# Reshaping a nanobody against an Aureimonas altamirensis DUF6894 protein

The target, a DUF6894 family protein sequence: MPLYFFHVAGAVTINDDVGTVLADDHAACLTLVQSTAEVVKDAGDKFCPSAEVRASVVDRDGHSLMQLKLTLMPQRSAPSRR

The starting nanobody: EVQLVESGGGLVEAGGSLRLSCVASGLTFSSKTMAWFRQVPGQEREFVSHISDNGDTTYYADSVKGRFTISRDNAKNAMYLQMNELKPDDTAVYYCAATYAIFSGGVRPENYPFWGQGTQVTVSS

Predicted starting complex, target first:
């Protein structure tokens, strides 16, 4: 079973130098989504009022398989002033 | 607002035992790899032990194998370090640390985004 490395950058930084054995690239994708959701949930105040998190999964050979980017951008709707 | 709070430190004679506790709040404890690190003033933080999210996989630094036991109780959001056969060289501030379980934890402080404030352990001759 292949070995995958998961990295997070932005509002939270985590570097994976150990890796996780998973069945295939599909399992790696599901894991990336699930773990990134946990990271954003725990980030709390660090994520508001604006932030970006970039989570990636890399195989044993160093190839980046995919990246998940989550961006919180404030959209201000202010009344017009004359 | 993640908090990791260590307790159980103190002064103990060489050969004695202590049990450290770390209680977590503000995070999903059952999905975290938990670790103990220690630090002597003027030195970098040293890895002591880590434990997987379900408790099934543990890892120890060579200097503490056979003497220290890491454990966790996910119902209490708590992690523990049972320290037996303590030596003066074990004197340090002990830190609780946490990371996301998928990142498998590691032996470097950079692997852990969450930290406690530490508890002092002093082992006298």
């Amino acid at each position: 079973m292949p070995l995958y490395f998961f990295h997070v950058a932005g509002a939270v930084t985590i570097n994976d130098d150990v890796g996780t054995v998973l069945a295939d690239d599909h399992a790696a994708c599901l894991t990336l989504v699930q773990s990134t959701a946990e990271v954003v949930k725990d980030a709390g105040d660090k994520f508001c009022p604006s932030a970006e998190v970039r989570a990636s999964v890399v195989d044993r050979d160093g190839h980046s398989l995919m990246q998940l980017k989550l961006t919180l951008m404030p959209q201000r709707s202010a009344p017009s002033r004359r | 607002e993640v908090q990791l709070v260590e307790s159980g430190g103190g002064l103990v004679e060489a050969g004695g035992s202590l049990r450290l506790s770390c209680v977590a709040s503000g995070l999903t404890f059952s999905s975290k790899t938990m670790a103990w690190f220690r630090q002597v003033p003027g030195q970098e933080r040293e890895f002591v032990s880590h434990i997987s999210d379900n408790g099934d996989t543990t890892y120890y630094a060579d200097s503490v194998k056979g003497r220290f036991t890491i454990s966790r109780d996910n119902a209490k959001n708590a992690m523990y370090l049972q320290m037996n056969e303590l030596k003066p060289d074990d004197t340090a501030v002990y830190y609780c640390a946490a990371t996301y379980a998928i990142f498998s934890g590691g032996v470097r402080p950079e692997n852990y985004p969450f930290w406690g404030q530490g508890t002092q352990v002093t082992v006298s001759s």

The site combines a helical face (target T31 to K46), strand residues F6 to V8, and a loop from T13 to T20. It offers hydrophobic side chains such as F6, I14 and V39 alongside the acids D16, D17, E38 and D42. The nanobody engages it mainly through CDR3, with CDR1 reaching target K41 and D42.

All structures and outcomes here are computed, not measured. Numbering runs sequentially along each chain, without an antibody scheme. Every swap is in the binder, and each mutant is compared with the current lead, the best design so far.

## F114I

F114I leaves predicted binding about the same. This CDR3 phenylalanine only grazes target D42, and isoleucine finds no lasting partner, so there seems little to lose. The starting design remains the lead.

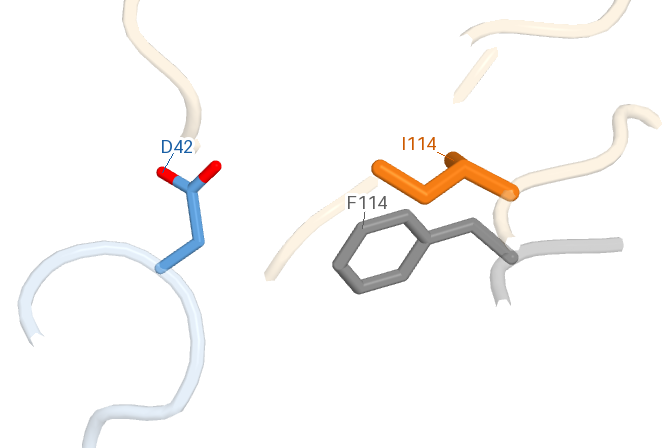
F114I beside target D42, with the old side chain gray, the new one orange and target residues blue. Dashes in these pictures mark polar contacts in a single prediction; a bond that most other predictions lack is treated as absent in the text.

## S104N

S104N ranks about level with the lead and is not kept. In CDR3, serine rests against target V18 and hydrogen-bonds to T20 and the G19 backbone. The mutant cannot be placed reliably, so the fate of those bonds is unknown.

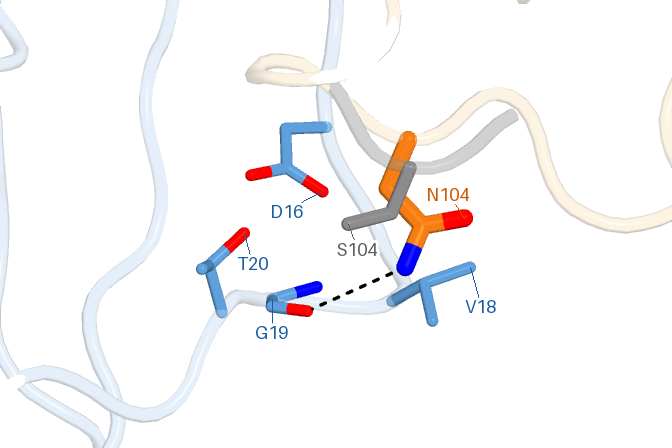
S104N with target D16, V18, G19 and T20.

## N111E

N111E underperforms in silico. The CDR3 asparagine hydrogen-bonds to target D17 and the N15 backbone. The mutant's pose is uncertain, but glutamate cannot donate a hydrogen bond and would bring negative charge toward D17, a plausible cost.

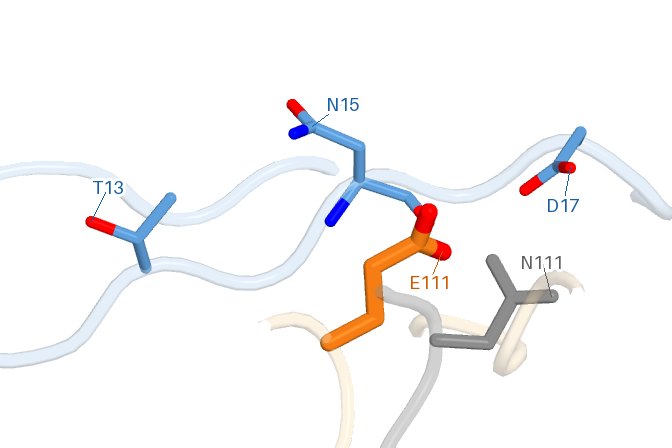
N111E with target T13, N15 and D17.

## N111W

N111W is predicted to weaken binding, so asparagine stays. No dependable pose emerges, though a bulky indole seems unlikely to reproduce the amide's bonds to target N15 and D17.

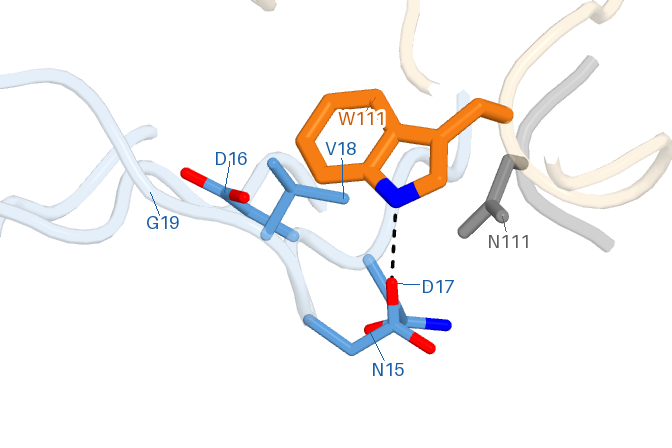
N111W with target N15, D16, D17, V18 and G19.

## S104Y

S104Y ranks worse and is dropped. Tyrosine keeps a hydroxyl but holds it much farther out, perhaps too far to replace serine's bonds to target G19 and T20. The modelled complex is too uncertain to confirm this.

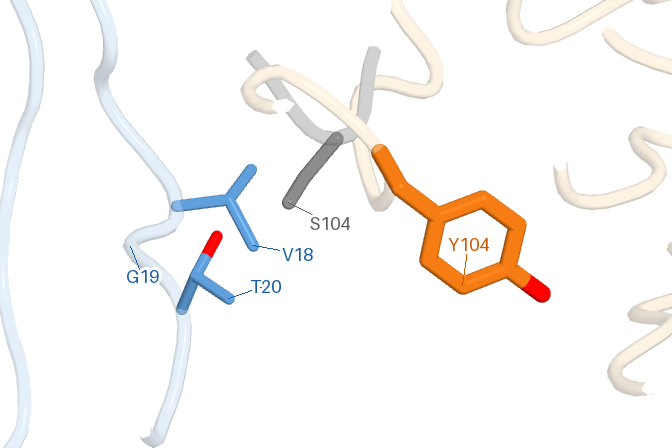
S104Y with target V18, G19 and T20.

## G106Q

G106Q brings a large predicted gain and becomes the current lead. Glycine at this CDR3 position merely brushes target V18, whereas glutamine lies against it and hydrogen-bonds to D16. A long, neutral donor appears well suited to this acidic loop.

The wider interface adjusts too. Binder K32, R108 and N111 add contacts with target D42, the N15 backbone and I14, respectively. Binder Y100 lets go of D42, and S104 loses its bond to G19.

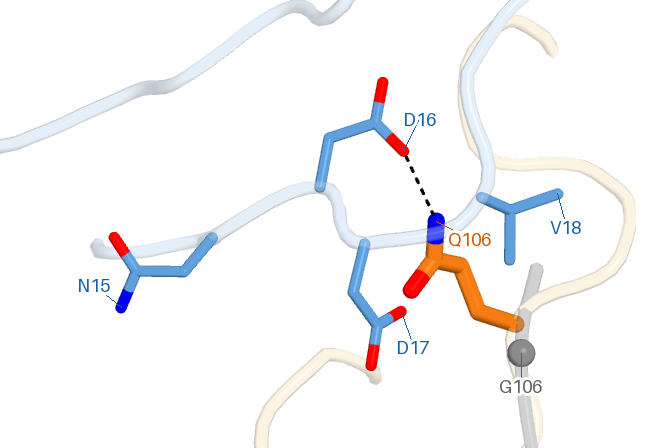
G106Q with target N15, D16, D17 and V18.

## I102D

I102D is predicted to diminish binding sharply. This CDR3 isoleucine nestles among target F6, T20, T31 and S35, and its backbone bonds to T20. Aspartate yields no trustworthy pose, and burying a charge where a hydrophobic side chain fits is probably expensive.

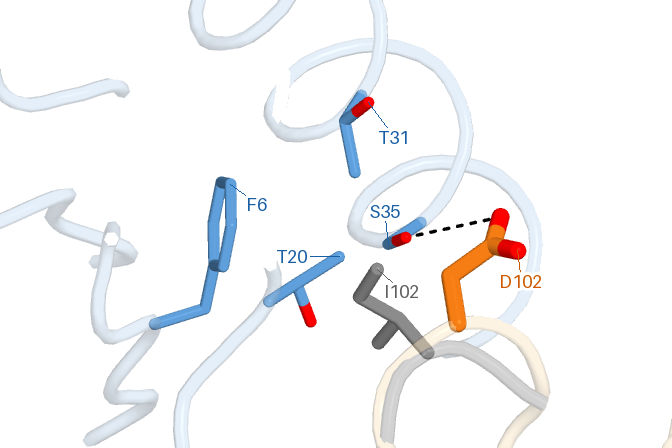
I102D with target F6, T20, T31 and S35.

## Y100K

Y100K ranks far worse, and the lead holds. The CDR3 tyrosine lies across target I14, E38 and V39. Lysine might seem a match for the nearby acids, but the mutant has no well-defined pose, suggesting that charge cannot replace the ring's broad packing surface.

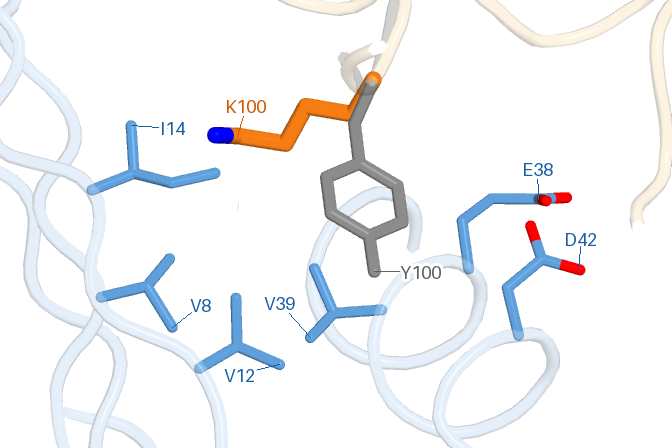
Y100K, laid onto the earlier design's pose, with target V8, V12, I14, E38, V39 and D42.

## K32Y

K32Y produces a large predicted loss. In CDR1, lysine forms a salt bridge with target D42. Tyrosine still touches and hydrogen-bonds to D42, but without the charge pairing, which likely matters here. Binder S31 also loses its bond to target E38, and P113 slips off I14. Lysine stays.

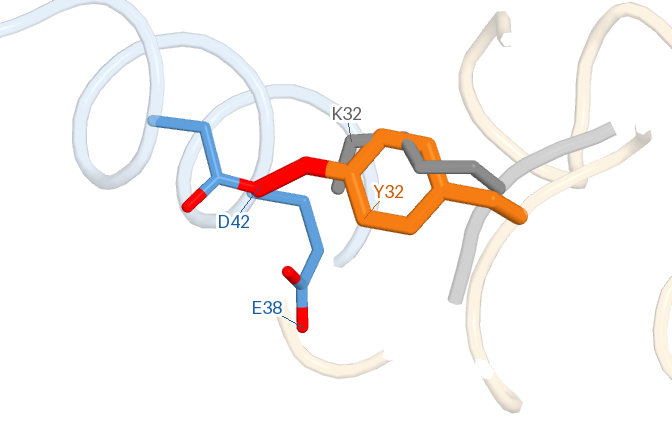
K32Y with target E38 and D42.

## S104N with Q106 present

S104N, now made on the Q106 lead, outperforms it in silico and is carried forward. Serine and asparagine both only skim target V18, so the benefit may be indirect: binder Q106 gains a hydrogen bond to the target's D17 backbone, and N111 gains one to D17. The same swap was neutral earlier, so its value seems to depend on its neighbors.

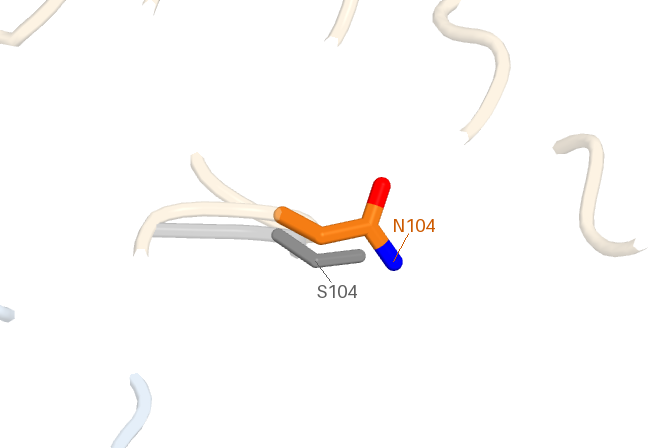
S104N, with no target residue close enough to be drawn.

## Y100F

Y100F is predicted to strengthen binding and joins the lead. Phenylalanine covers the same target residues, I14, E38 and V39. Tyrosine's bond to D42 had already gone, so its hydroxyl was probably dispensable. Binder Q106 now also presses against target D16 and D17, and F114 meets A43.

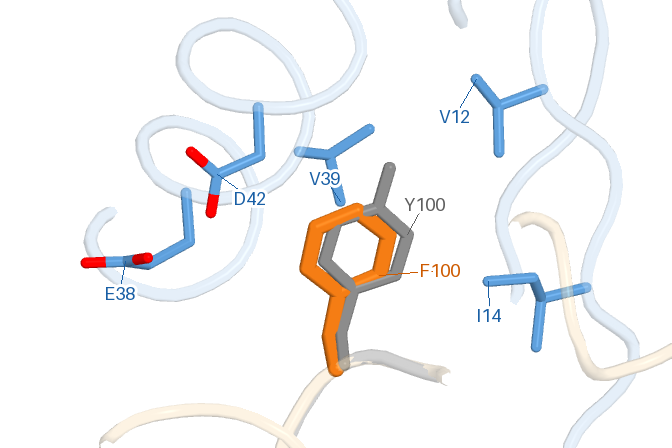
Y100F with target V12, I14, E38, V39 and D42.

## K32Y, F100L, N111K and P113Y

Together, K32Y, F100L, N111K and P113Y underperform badly in silico and are discarded. They replace the lysine paired with target E38 and D42, the ring over V39, the amide bonded to N15 and D17, and the CDR3 proline against I14. The pose is unresolved and no single swap can be blamed, although K32Y was costly alone.

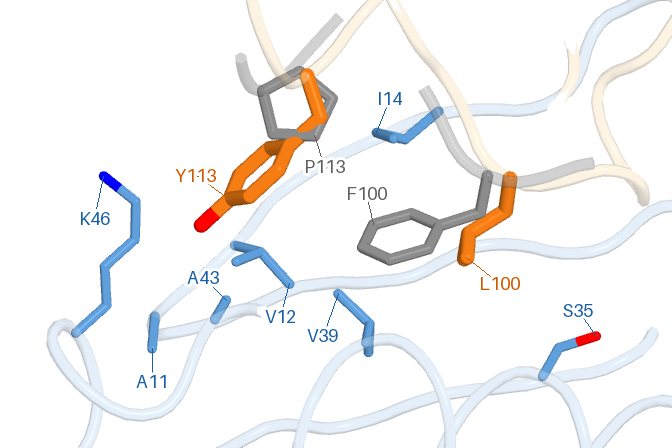
P113Y and F100L with target A11, V12, I14, S35, V39, A43 and K46.

## S31K, F100W, Q106K and F114D

Combining S31K, F100W, Q106K and F114D gives a steep predicted loss. The binder shifts. W100 spreads onto target V12, D42 and A43, and D114 forms a salt bridge with K46. However, K106 loses glutamine's hold on D16 and D17, and K31 in CDR1 gives up serine's bond to E38. Binder L27, T28 and K32 also lose contacts with the helix.

The new contacts apparently fail to repay the lost ones, though the swaps cannot be judged separately. None is kept.

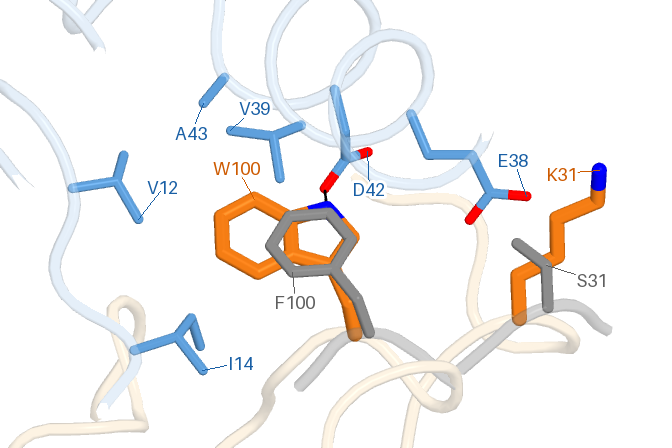
F100W and S31K with target V12, I14, E38, V39, D42 and A43.

## T33V, T57S, F103Y and N111Q

The mutant with T33V, T57S, F103Y and N111Q ranks better, and all four enter the lead. In CDR3, Y103 keeps the ring against target F6, I14 and D16, giving up V8 but adding a hydrogen bond to the F6 backbone. Q111 preserves asparagine's contacts with I14, N15 and D17, and Q106 settles against V18.

Binder positions 33 (CDR1) and 57 (CDR2) have no persistent target contact before or after. The tyrosine's new bond is an appealing explanation, but nothing isolates it.

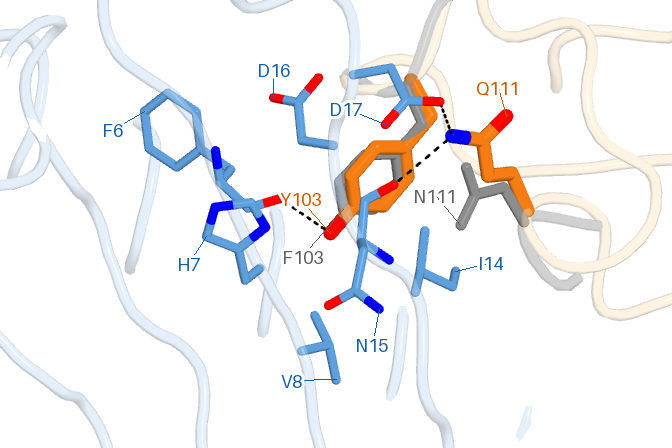
F103Y and N111Q with target F6, H7, V8, I14, N15, D16 and D17.

## F100V

F100V is predicted to weaken binding greatly. Valine still touches target E38 and V39 but no longer reaches I14, so it seems too short to span helix and loop. Binder Q106 also loses some of its grip on D16 and D17. Phenylalanine stays.

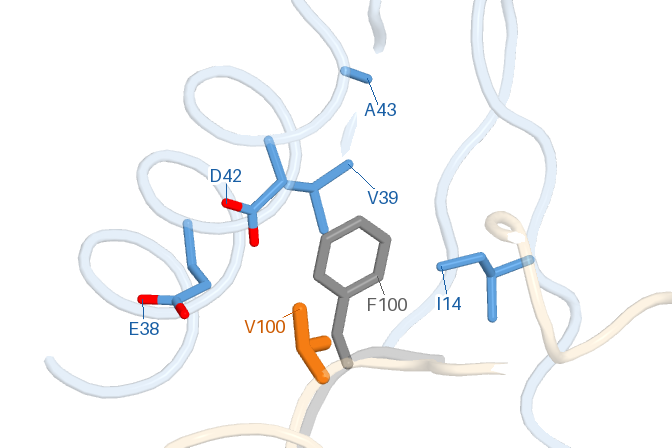
F100V with target I14, E38, V39, D42 and A43.

## S31T

S31T makes no clear difference in silico and is not adopted. The binder's serine now only grazes target E38 and D42. Threonine hydrogen-bonds to E38, but that contact brings no evident benefit.

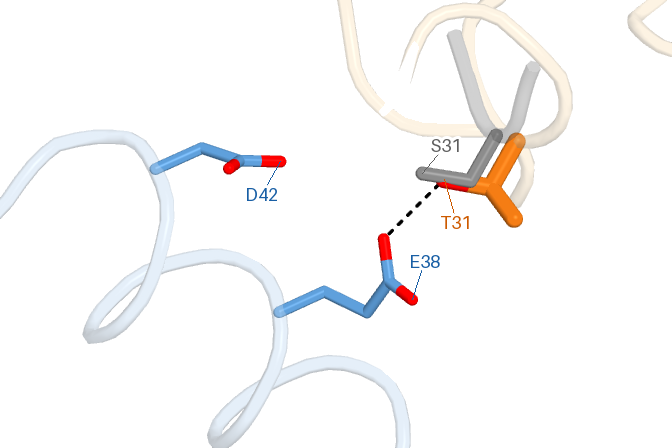
Binder swap S31T with target E38 and D42.

## Q111V

With Q111V, the design ranks far worse. Valine keeps the contact with target I14 but cannot make glutamine's hydrogen bonds to D17 and the N15 backbone, which probably accounts for much of the drop. Binder I102 and Q106 also lose some packing. Glutamine stays.

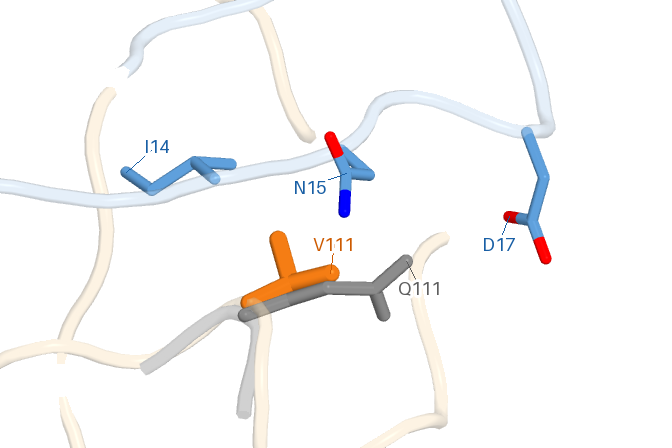
Q111V with target I14, N15 and D17.

## L27S, T28A, G105E and P113L

L27S, T28A, G105E and P113L together cause a large predicted loss. In the lead, CDR1 residues L27 and T28 hold target D42 and K41, while in CDR3, G105 skims V18 and P113 leans on I14. The mutant cannot be positioned with confidence. Shortened CDR1 side chains, an added acid near the acidic loop and a lost proline could each contribute.

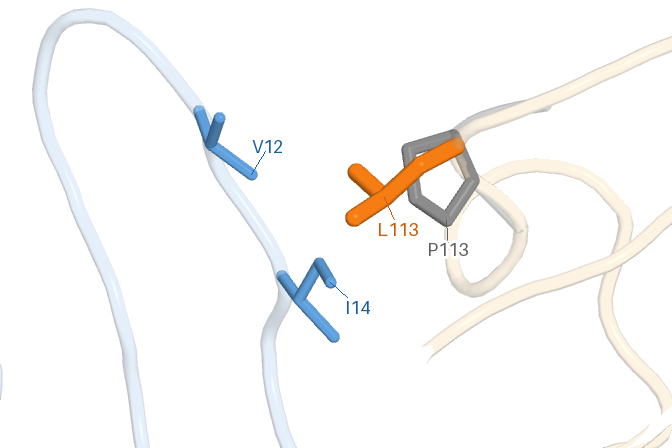
P113L, laid onto the earlier design's pose, with target V12 and I14.

## The resulting design

The best design carries T33V, T57S, Y100F, F103Y, S104N, G106Q and N111Q. It far outperforms the starting nanobody in silico, with a confidently modelled interface.

Its sequence: EVQLVESGGGLVEAGGSLRLSCVASGLTFSSKVMAWFRQVPGQEREFVSHISDNGDSTYYADSVKGRFTISRDNAKNAMYLQMNELKPDDTAVYYCAATFAIYNGQVRPEQYPFWGQGTQVTVSS

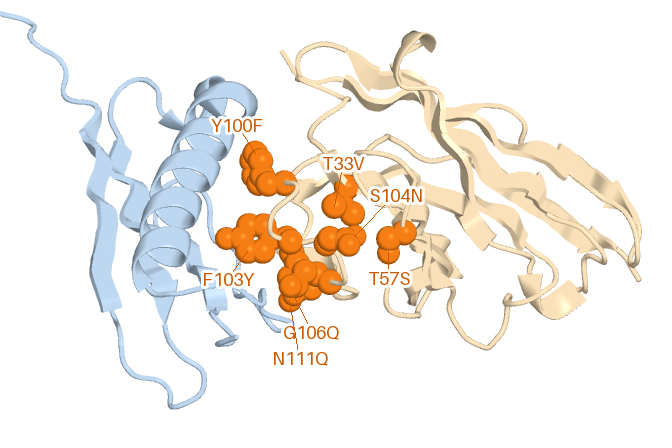
The final complex, with the target pale blue, the binder pale orange and side chains that differ from the start as orange spheres.

## What this target wants

The predictions favor a hydrophobic center in CDR3: a phenylalanine at 100 spanning target I14 and V39, an isoleucine at 102 against F6, and an aromatic ring at 103. Binder P113 and F114 add packing on I14 and the helix.

Along the target's acidic loop, they favor neutral amides that donate hydrogen bonds: glutamine at 106 and asparagine or glutamine at 111, beside the R108 salt bridge to D17. Asparagine at 104 helps once Q106 is present. On the helix, they favor a positive charge at binder position 32 for target D42, with L27 and T28 holding D42 and K41.

The modelled results argue against lysine or valine at 100, an acid at 102, tyrosine at 32 or 104, and acidic, bulky aromatic or purely hydrophobic replacements for the amide at 111.